# Editing a minibinder against a TetR/AcrR family regulator

A single aspartate, set in a loop beside a proline, stands out in a site otherwise rich in nonpolar side chains and arginines. The site belongs to a TetR/AcrR family transcriptional regulator from Mycobacteriales, and the binder is a helical protein of 69 residues.

Target: MASHPPPDRPAELKGDARRDRWHSHRASVRAELIEATIRAIDAHGADLSIDDVVKTAGIPRPKLYRFFGDKVELLAAVSGRVQELIVARVTPHLDPTGPVRDAVRTALSAYIELVAERPNLFHFIVSSQVVTSFGAARLLEDGRPLSDTVADFFSGVLRLRGANGDNTQFVVDSMLGAIGLGVLRWLNEPVITARELTDELTAFAWGALSATAAARGLTLDPDAPLLPIPQLRERTRPSR

Starting binder: MDFEEWAKSLSKEQLKDYVKLMANQAKHKYGFKGADDYIKAIKNIGDAEEILKILLDFLEKFEEDLEKQ

Folding the sequences together gives this model.
Amino acid sequence: MASHPPPDRPAELKGDARRDRWHSHRASVRAELIEATIRAIDAHGADLSIDDVVKTAGIPRPKLYRFFGDKVELLAAVSGRVQELIVARVTPHLDPTGPVRDAVRTALSAYIELVAERPNLFHFIVSSQVVTSFGAARLLEDGRPLSDTVADFFSGVLRLRGANGDNTQFVVDSMLGAIGLGVLRWLNEPVITARELTDELTAFAWGALSATAAARGLTLDPDAPLLPIPQLRERTRPSR
Amino acid sequence: MDFEEWAKSLSKEQLKDYVKLMANQAKHKYGFKGADDYIKAIKNIGDAEEILKILLDFLEKFEEDLEKQ
């Protein structure tokens, strides 16, 4: 038993090294519990109970509840971690220097590939009570890493092209939500290939982004870079 | 118009946007370890010429990093 819940905690501790080590240790254990829960979902399915987590991951129930007040809190943390995994997979494809429709396609392909590799994580999100209206409110309070990443990227591009970059989060949330439901439908009814799904959703996402830009006075060329390419060192291009 | 002329035509806010977008690409696609330092460096700067100097330094250092790979 290396850690304890914060509510019972040393009231007289200042910001000294002992309190800092205790908080660092707790954060490390919390992260381990989240990863163990993810492994349990990957291995054994989306319809997960706390008992399933405890049994499969080897996490004692009392230890789990010291860090998470209830199932909703645990599954919101797991959902947040899954979003970080998605961001890490997608972000390399948010490339402002290549053809813009290709960037959209490769980002979606990476997303769909990740979902296909780890389908239990996405089934868990949808079939979990955490992602109901109440769970969604908790996730919004903790941030929306993929949506924020895509919205910040799009806003920056719009502003650099002389267009209004304000408040892109609404269109981006709408686009990603629709894409998420389409991918979920596909996981449950895989009557087309992942490539065919990618083609369909690229056309949809491109439509949303290009229409938004056009409403703000910017016509996006799908075959052109979003931003000017630096010419300072063109002859010293990457070896690969 | 060459790249430096184009960059000089940008507002302070646009220069910050360009640094962020290109440094994030350098970090996430190419593994450039210095990228976050440049993003932090431009965060509170109010002078467009200062941001432009940081942008040009970033581009030089990123190109040097690519050549080592």

Every structure here, and every gain, loss or tie, is a computed estimate, not a measurement. Each mutant is compared with the parent, the best design so far. Edits always refer to binder residues.

## Mutant 1: Phe3→Val, Asp17→Met, His28→Met, Glu63→Trp

Problem. What do these nonpolar replacements across three helices do?

Solution. The predicted effect is strongly negative, and no reliable binding pose emerges. In the parent, Asp17 and Glu63 form salt bridges with the target's Arg159 and Arg233. Neither replacement can pair with a charge, which may contribute.

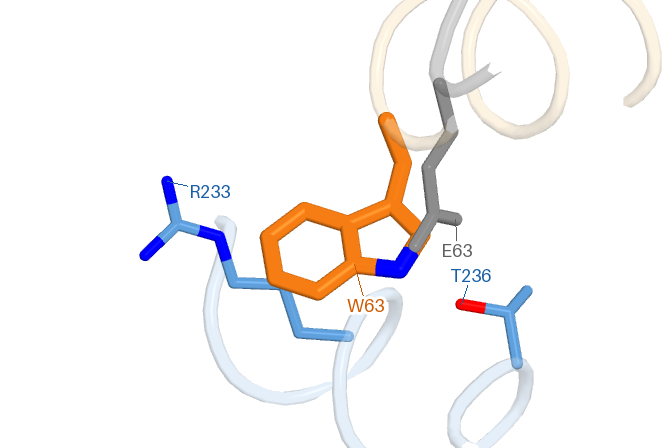
Glu63→Trp beside Arg233 and Thr236, with old side chains gray, new ones orange and target residues blue in all close-ups. Dashes in these pictures mark polar contacts in a single prediction; a bond that most other predictions lack is treated as absent in the text.

## Mutant 2: Phe3→Tyr, Leu21→Glu, Leu56→Pro, Glu63→His

Problem. How does the binder respond to these edits in helices 1, 2 and 4?

Solution. They are predicted to diminish binding sharply, leaving the pose uncertain. Leu21 normally lies against the target's Phe153, Gly156, Val157 and Leu227, a greasy patch where burying a charge should be costly. Proline may also disrupt helix 4.

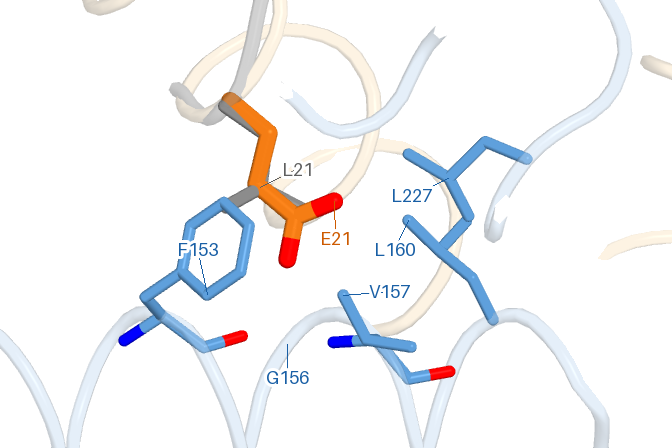
Leu21→Glu, laid onto the parent's pose, near the target's Phe153, Gly156, Val157 and Leu227.

## Mutant 3: Phe3→Trp, Asp17→Pro, Leu59→Phe, Glu67→Leu

Problem. What follows from larger rings at 3 and 59 and no acids at 17 and 67?

Solution. The combination is predicted to be deleterious. In a shifted pose, Trp3 spreads over the target's Pro228, Ile229 and Pro230, and Leu67 reaches Arg235. However, Pro17 cannot form the salt bridge to Arg159, and Phe59 gives up Leu232. These losses plausibly outweigh the added packing.

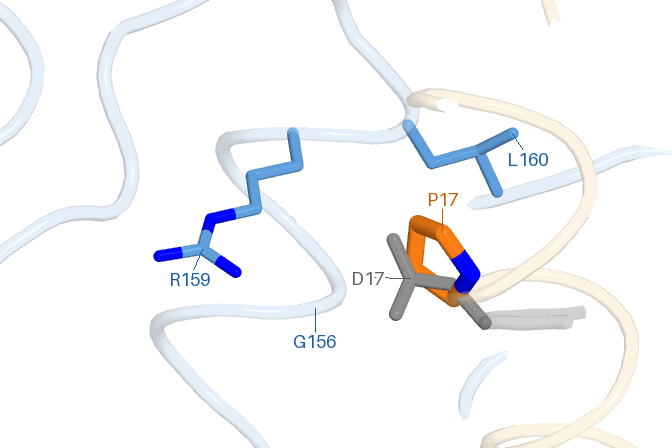
Asp17→Pro with the target's Gly156, Arg159 and Leu160.

## Mutant 4: Leu10→Tyr, Met22→Gln, Leu56→Ile, Glu60→Gln

Problem. How do these edits to a loop and two helices fare?

Solution. Their predicted effect is strongly negative, with no dependable pose. Of the original residues, only Met22 has a firm hold on the target, at Thr97 and Pro230. Glutamine is similar in length but polar, so it is a reasonable suspect.

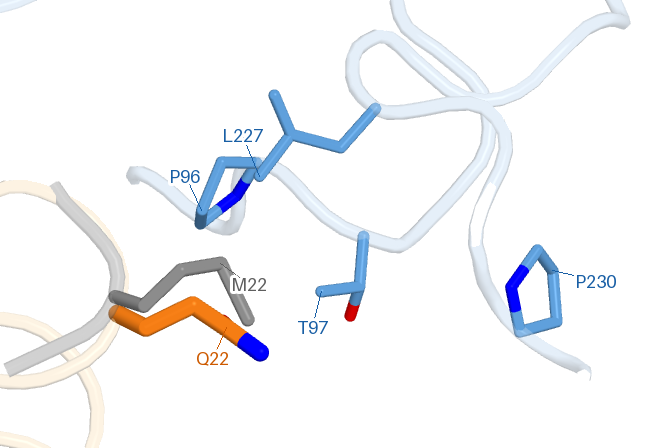
Met22→Gln near the target's Pro96, Thr97, Leu227 and Pro230.

## Mutant 5: Leu10→Val, Asp17→Gln, Glu63→Gln, Gln69→Val

Problem. What happens when two acids become amides and two valines come in?

Solution. The mutant is predicted to diminish binding. Gln17 still touches the target's Arg159, while Gln63 leaves Arg233 and Thr236 and merely grazes Arg235. Both salt bridges disappear, and the shifted pose pulls the binder's Met22 off Pro230. New packing elsewhere apparently fails to compensate.

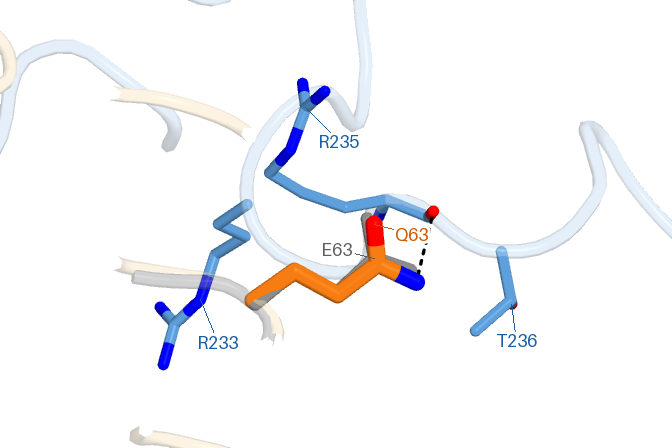
Glu63→Gln with the target's Arg233, Arg235 and Thr236.

## Mutant 6: Tyr18→Asp, Gln25→Asn, Glu60→Gln, Glu67→Gly

Problem. What comes of these edits to helices 2 and 4?

Solution. They are predicted to be highly deleterious, and the binder cannot be placed with confidence. The parent's Tyr18 covers the target's Leu160 and Leu227 and hydrogen-bonds to the Pro228 backbone, a role ill suited to a short acid. Asn25 may also fall short of Asp95 and Thr97, the hydrogen-bond partners of Gln25.

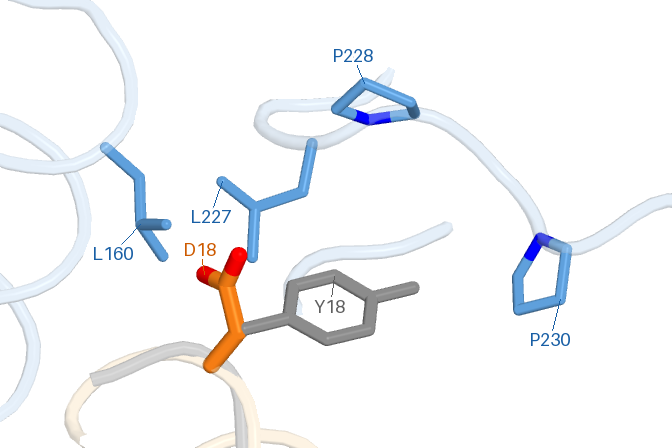
Tyr18→Asp, laid onto the parent's pose, near the target's Leu160, Leu227, Pro228 and Pro230.

## Mutant 7: Asp17→Ala, Tyr18→Ser, Met22→Leu, Glu63→Thr

Problem. How does the binder fare with three smaller side chains and a leucine at 22?

Solution. The result is predicted to be neutral, so the parent stays. Both salt bridges at the edited positions vanish, and Ser18 makes only glancing contact. Yet the pose shifts, placing Leu22 against the target's Leu227 and Ile229, and the binder's Trp6 against Leu227. This nonpolar repacking may offset the losses, suggesting that neither the tyrosine nor these acids are indispensable.

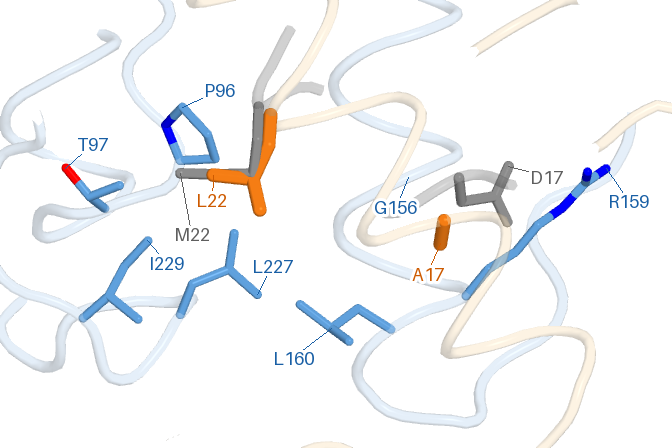
Asp17→Ala and Met22→Leu near the target's Arg159, Leu160, Leu227 and Ile229.

## Mutant 8: Phe3→Leu, Leu10→Phe, Asp17→Glu, His28→Tyr

Problem. What is the effect of these fairly conservative swaps?

Solution. They are predicted to diminish binding greatly. Glu17 keeps the bridge to the target's Arg159 but loses Gly156 and Leu160, while Tyr28 preserves the histidine's contacts. As the pose moves, Leu3 and Met22 leave Pro230, Trp6 leaves Pro228, and Tyr18 loses its hydrogen bond. Letting go of these target prolines is a likely cause.

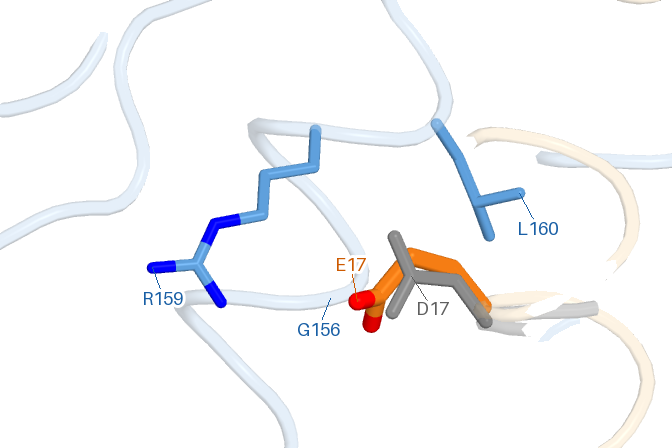
Asp17→Glu with the target's Gly156, Arg159 and Leu160.

## Mutant 9: Gln14→Met, Tyr18→Ser, Gln25→Thr, His28→Gln

Problem. What happens when all the edits fall on helix 2?

Solution. The predicted effect is strongly negative, and no convincing complex forms. Met14 cannot make glutamine's hydrogen bond to the target's Arg159 backbone, and Thr25 may not reach Asp95. Ser18 was tolerated in mutant 7, so any cost it carries seems to depend on the accompanying edits.

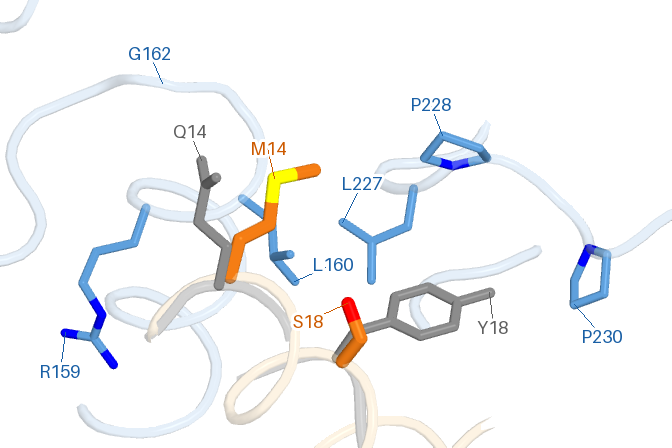
Gln14→Met and Tyr18→Ser, laid onto the parent's pose, near the target's Arg159, Leu160, Leu227 and Pro228.

## Mutant 10: Trp6→Tyr, Glu60→Asp, Phe62→Trp, Gln69→Asn

Problem. What results when each side chain stays within its chemical family?

Solution. The edits are predicted to be beneficial, and this mutant becomes the parent. Tyr6 rests on the target's Pro228 as tryptophan did, an aromatic face suiting a proline ring. The other edited residues make no lasting target contact. The pose shifts and Asp17 leaves Gly156, but the contacts do not explain the gain.

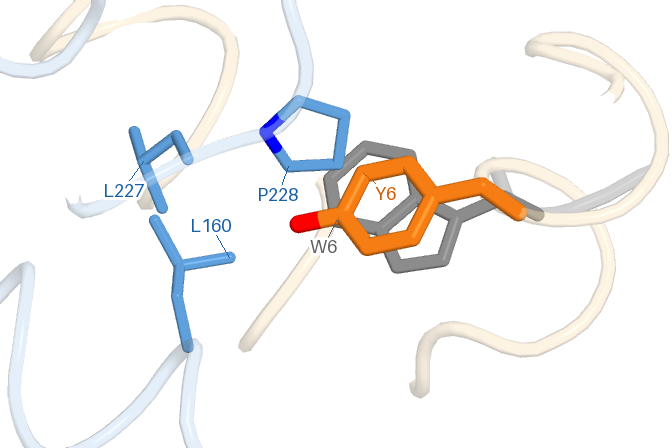
Trp6→Tyr with the target's Leu160, Leu227 and Pro228.

## Mutant 11: Met22→Lys, Lys29→Arg, Leu59→Glu, Glu63→Gln

Problem. How does this rearrangement of charges turn out?

Solution. It is predicted to be deleterious. Glu59 takes over the bridge to the target's Arg235, which Glu63 makes in the current parent, but abandons Pro230 and Leu232. Lys22 moves from Thr97 and Pro230 to Leu227. Arg29 trades the Asp95 salt bridge for a hydrogen bond to the Pro92 backbone. Charges seem poor substitutes for nonpolar packing around Pro230.

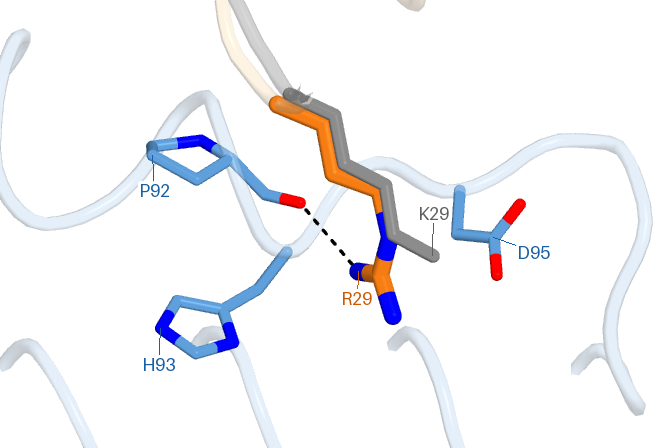
Lys29→Arg with the target's Pro92, His93 and Asp95.

## Mutant 12: Gln14→Thr, Tyr18→Ile, Met22→Gln, Lys29→Arg

Problem. What do these substitutions along helix 2 do?

Solution. They are predicted to diminish binding sharply. Thr14 and Ile18 still touch the target's Leu160 but lose the hydrogen bonds to the Arg159 and Pro228 backbones. Gln22 leaves Thr97 and Pro230 for Leu227. Arg29 keeps the Asp95 bridge this time, so the other edits are likelier causes.

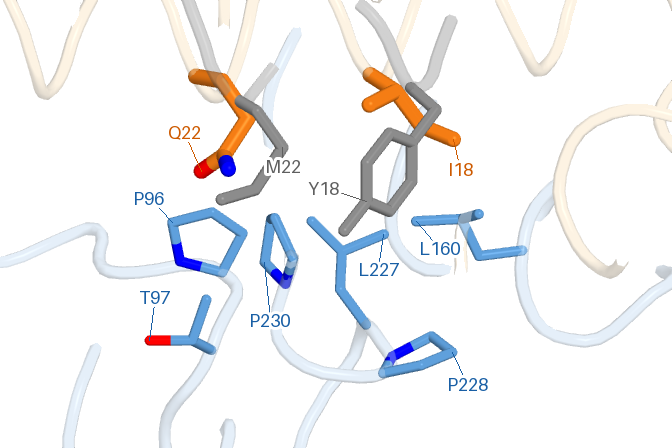
Tyr18→Ile and Met22→Gln near the target's Thr97, Leu160, Leu227, Pro228 and Pro230.

## Mutant 13: Tyr6→Trp, Met22→Gln, Ile45→Ala, Glu67→Leu

Problem. What happens when tryptophan returns to position 6 with these companions?

Solution. The predicted effect is strongly negative. Trp6 retains the target's Pro228, but Gln22 only brushes Thr97, Pro230 and their neighbors, and the binder's Leu21 loses Val157. Gln22 has now accompanied a large loss three times, though never alone. Ala45, away from the target, could also loosen the binder's fold.

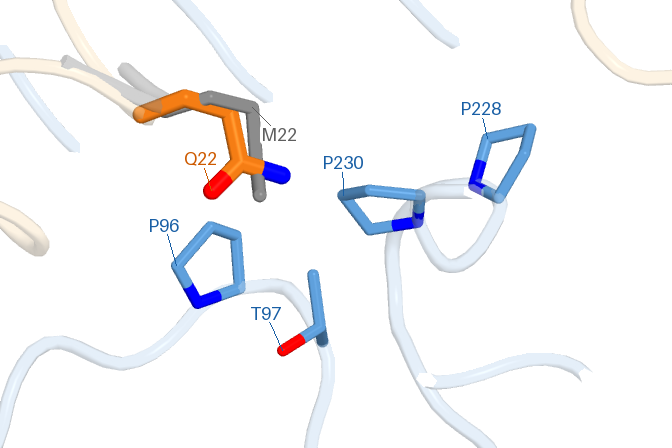
Met22→Gln with the target's Pro96, Thr97, Pro228 and Pro230.

## Mutant 14: Tyr6→Lys, Tyr18→His, Tyr30→Ile, Glu63→Phe

Problem. What follows from replacing three tyrosines and an acid?

Solution. The set is predicted to be highly deleterious, with no trustworthy pose. Both tyrosines that meet the target's Pro228 are gone, and Phe63 cannot form a salt bridge with Arg235. The individual costs cannot be separated.

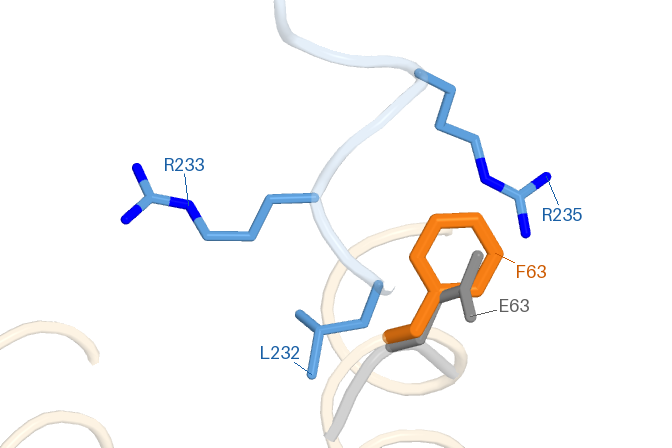
Glu63→Phe, laid onto the parent's pose, near the target's Leu232, Arg233 and Arg235.

## Mutant 15: Gln25→Lys, His28→Asn, Leu56→Phe, Lys68→Ala

Problem. How does the binder respond to this pair of edits in helix 2 and pair in helix 4?

Solution. They are predicted to boost binding, and all are carried into the new parent. Lys25 keeps the hydrogen bond to the target's Thr97, lies along Pro96 and forms a salt bridge with Asp95. Phe56 reaches Arg235, with which leucine had no steady contact. Asn28 keeps Thr91 but loses Pro92, and Ala68 stays clear of the target. The new charge pair and aromatic contact may both help, but neither is tested alone.

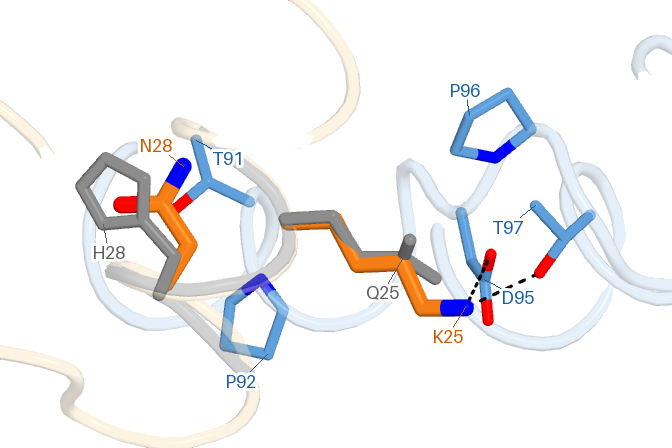
Gln25→Lys and His28→Asn with the target's Thr91, Pro92, Asp95, Pro96 and Thr97.

## Mutant 16: Phe3→Thr, Tyr18→Met, Leu59→Trp, Asp60→Gln

Problem. What comes of moving aromatic bulk from positions 3 and 18 to 59 while neutralizing 60?

Solution. The predicted effect is negative. Thr3, Met18 and Met22 now meet the target's Ile229, while positions 3, 22 and 59 all release Pro230. Met18 lacks the hydrogen bond to Pro228. Gln60 loses the Arg235 salt bridge that Asp60 makes in this parent, and Phe56 also leaves that arginine. The Ile229 contacts appear insufficient in exchange.

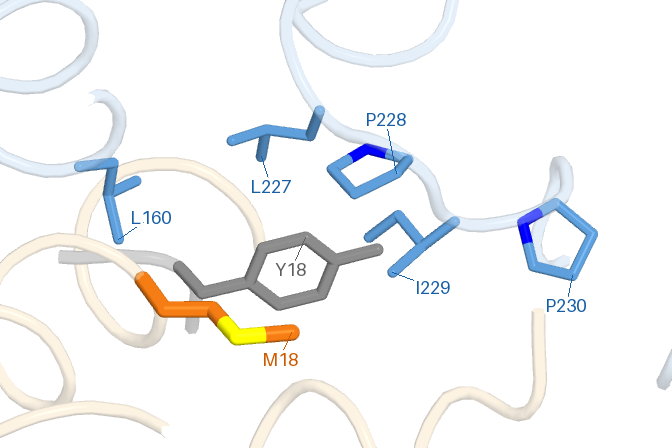
Tyr18→Met with the target's Leu160, Leu227, Pro228, Ile229 and Pro230.

## Mutant 17: Gln14→Glu, Tyr18→Phe, Leu21→Met, Glu67→Leu

Problem. How do three close analogues in helix 2 fare alongside a leucine at 67?

Solution. They are predicted to diminish binding greatly, and the pose becomes unreliable. Glu14 and Phe18 lack the donor groups that probably bond to the target's backbone at Arg159 and Pro228. Met21 may also fit less snugly against Phe153 and Val157. Similar shape need not preserve a side chain's role.

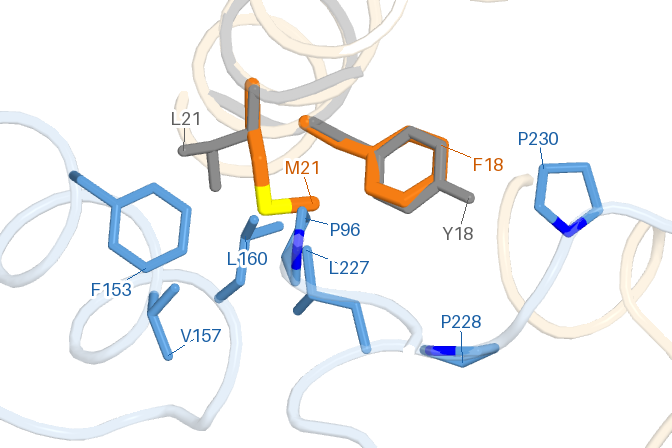
Leu21→Met and Tyr18→Phe, laid onto the parent's pose, near the target's Phe153, Val157, Leu160 and Pro228.

## What this target wants

The best design is mutant 15, which also carries the edits of mutant 10. It is predicted to bind better than the start, with a confidently modelled interface.

Final binder: MDFEEYAKSLSKEQLKDYVKLMANKAKNKYGFKGADDYIKAIKNIGDAEEILKILFDFLDKWEEDLEAN

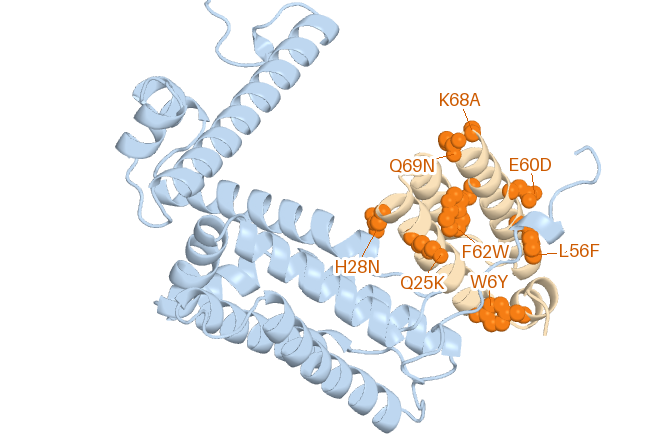
The final complex, with the target pale blue, the binder pale orange and side chains that differ from the start as orange spheres.

Because edits always come in groups, preferences at single positions are inferences. The predictions favor a nonpolar center on binder helix 2, with Leu21 against the target's Phe153, Gly156 and Val157, and methionine or possibly leucine at 22. Aromatic residues at binder positions 3 and 6, together with Leu59, cover the target's Pro228, Pro230 and Leu232. The binder's Gln14 and Tyr18 supply hydrogen bonds to the target backbone, although the tyrosine can be spared in one repacked pose.

Around this center, the predictions favor complementary charges: binder lysines at 25 and 29 for the target's Asp95, and binder aspartates at 17 and 60 for Arg159 and Arg235, with Phe56 also resting on the latter. They disfavor polar or charged side chains at binder positions 21, 22 and 59, proline within the helices, and combinations that strip the backbone hydrogen bonds or uncover the target's Pro230.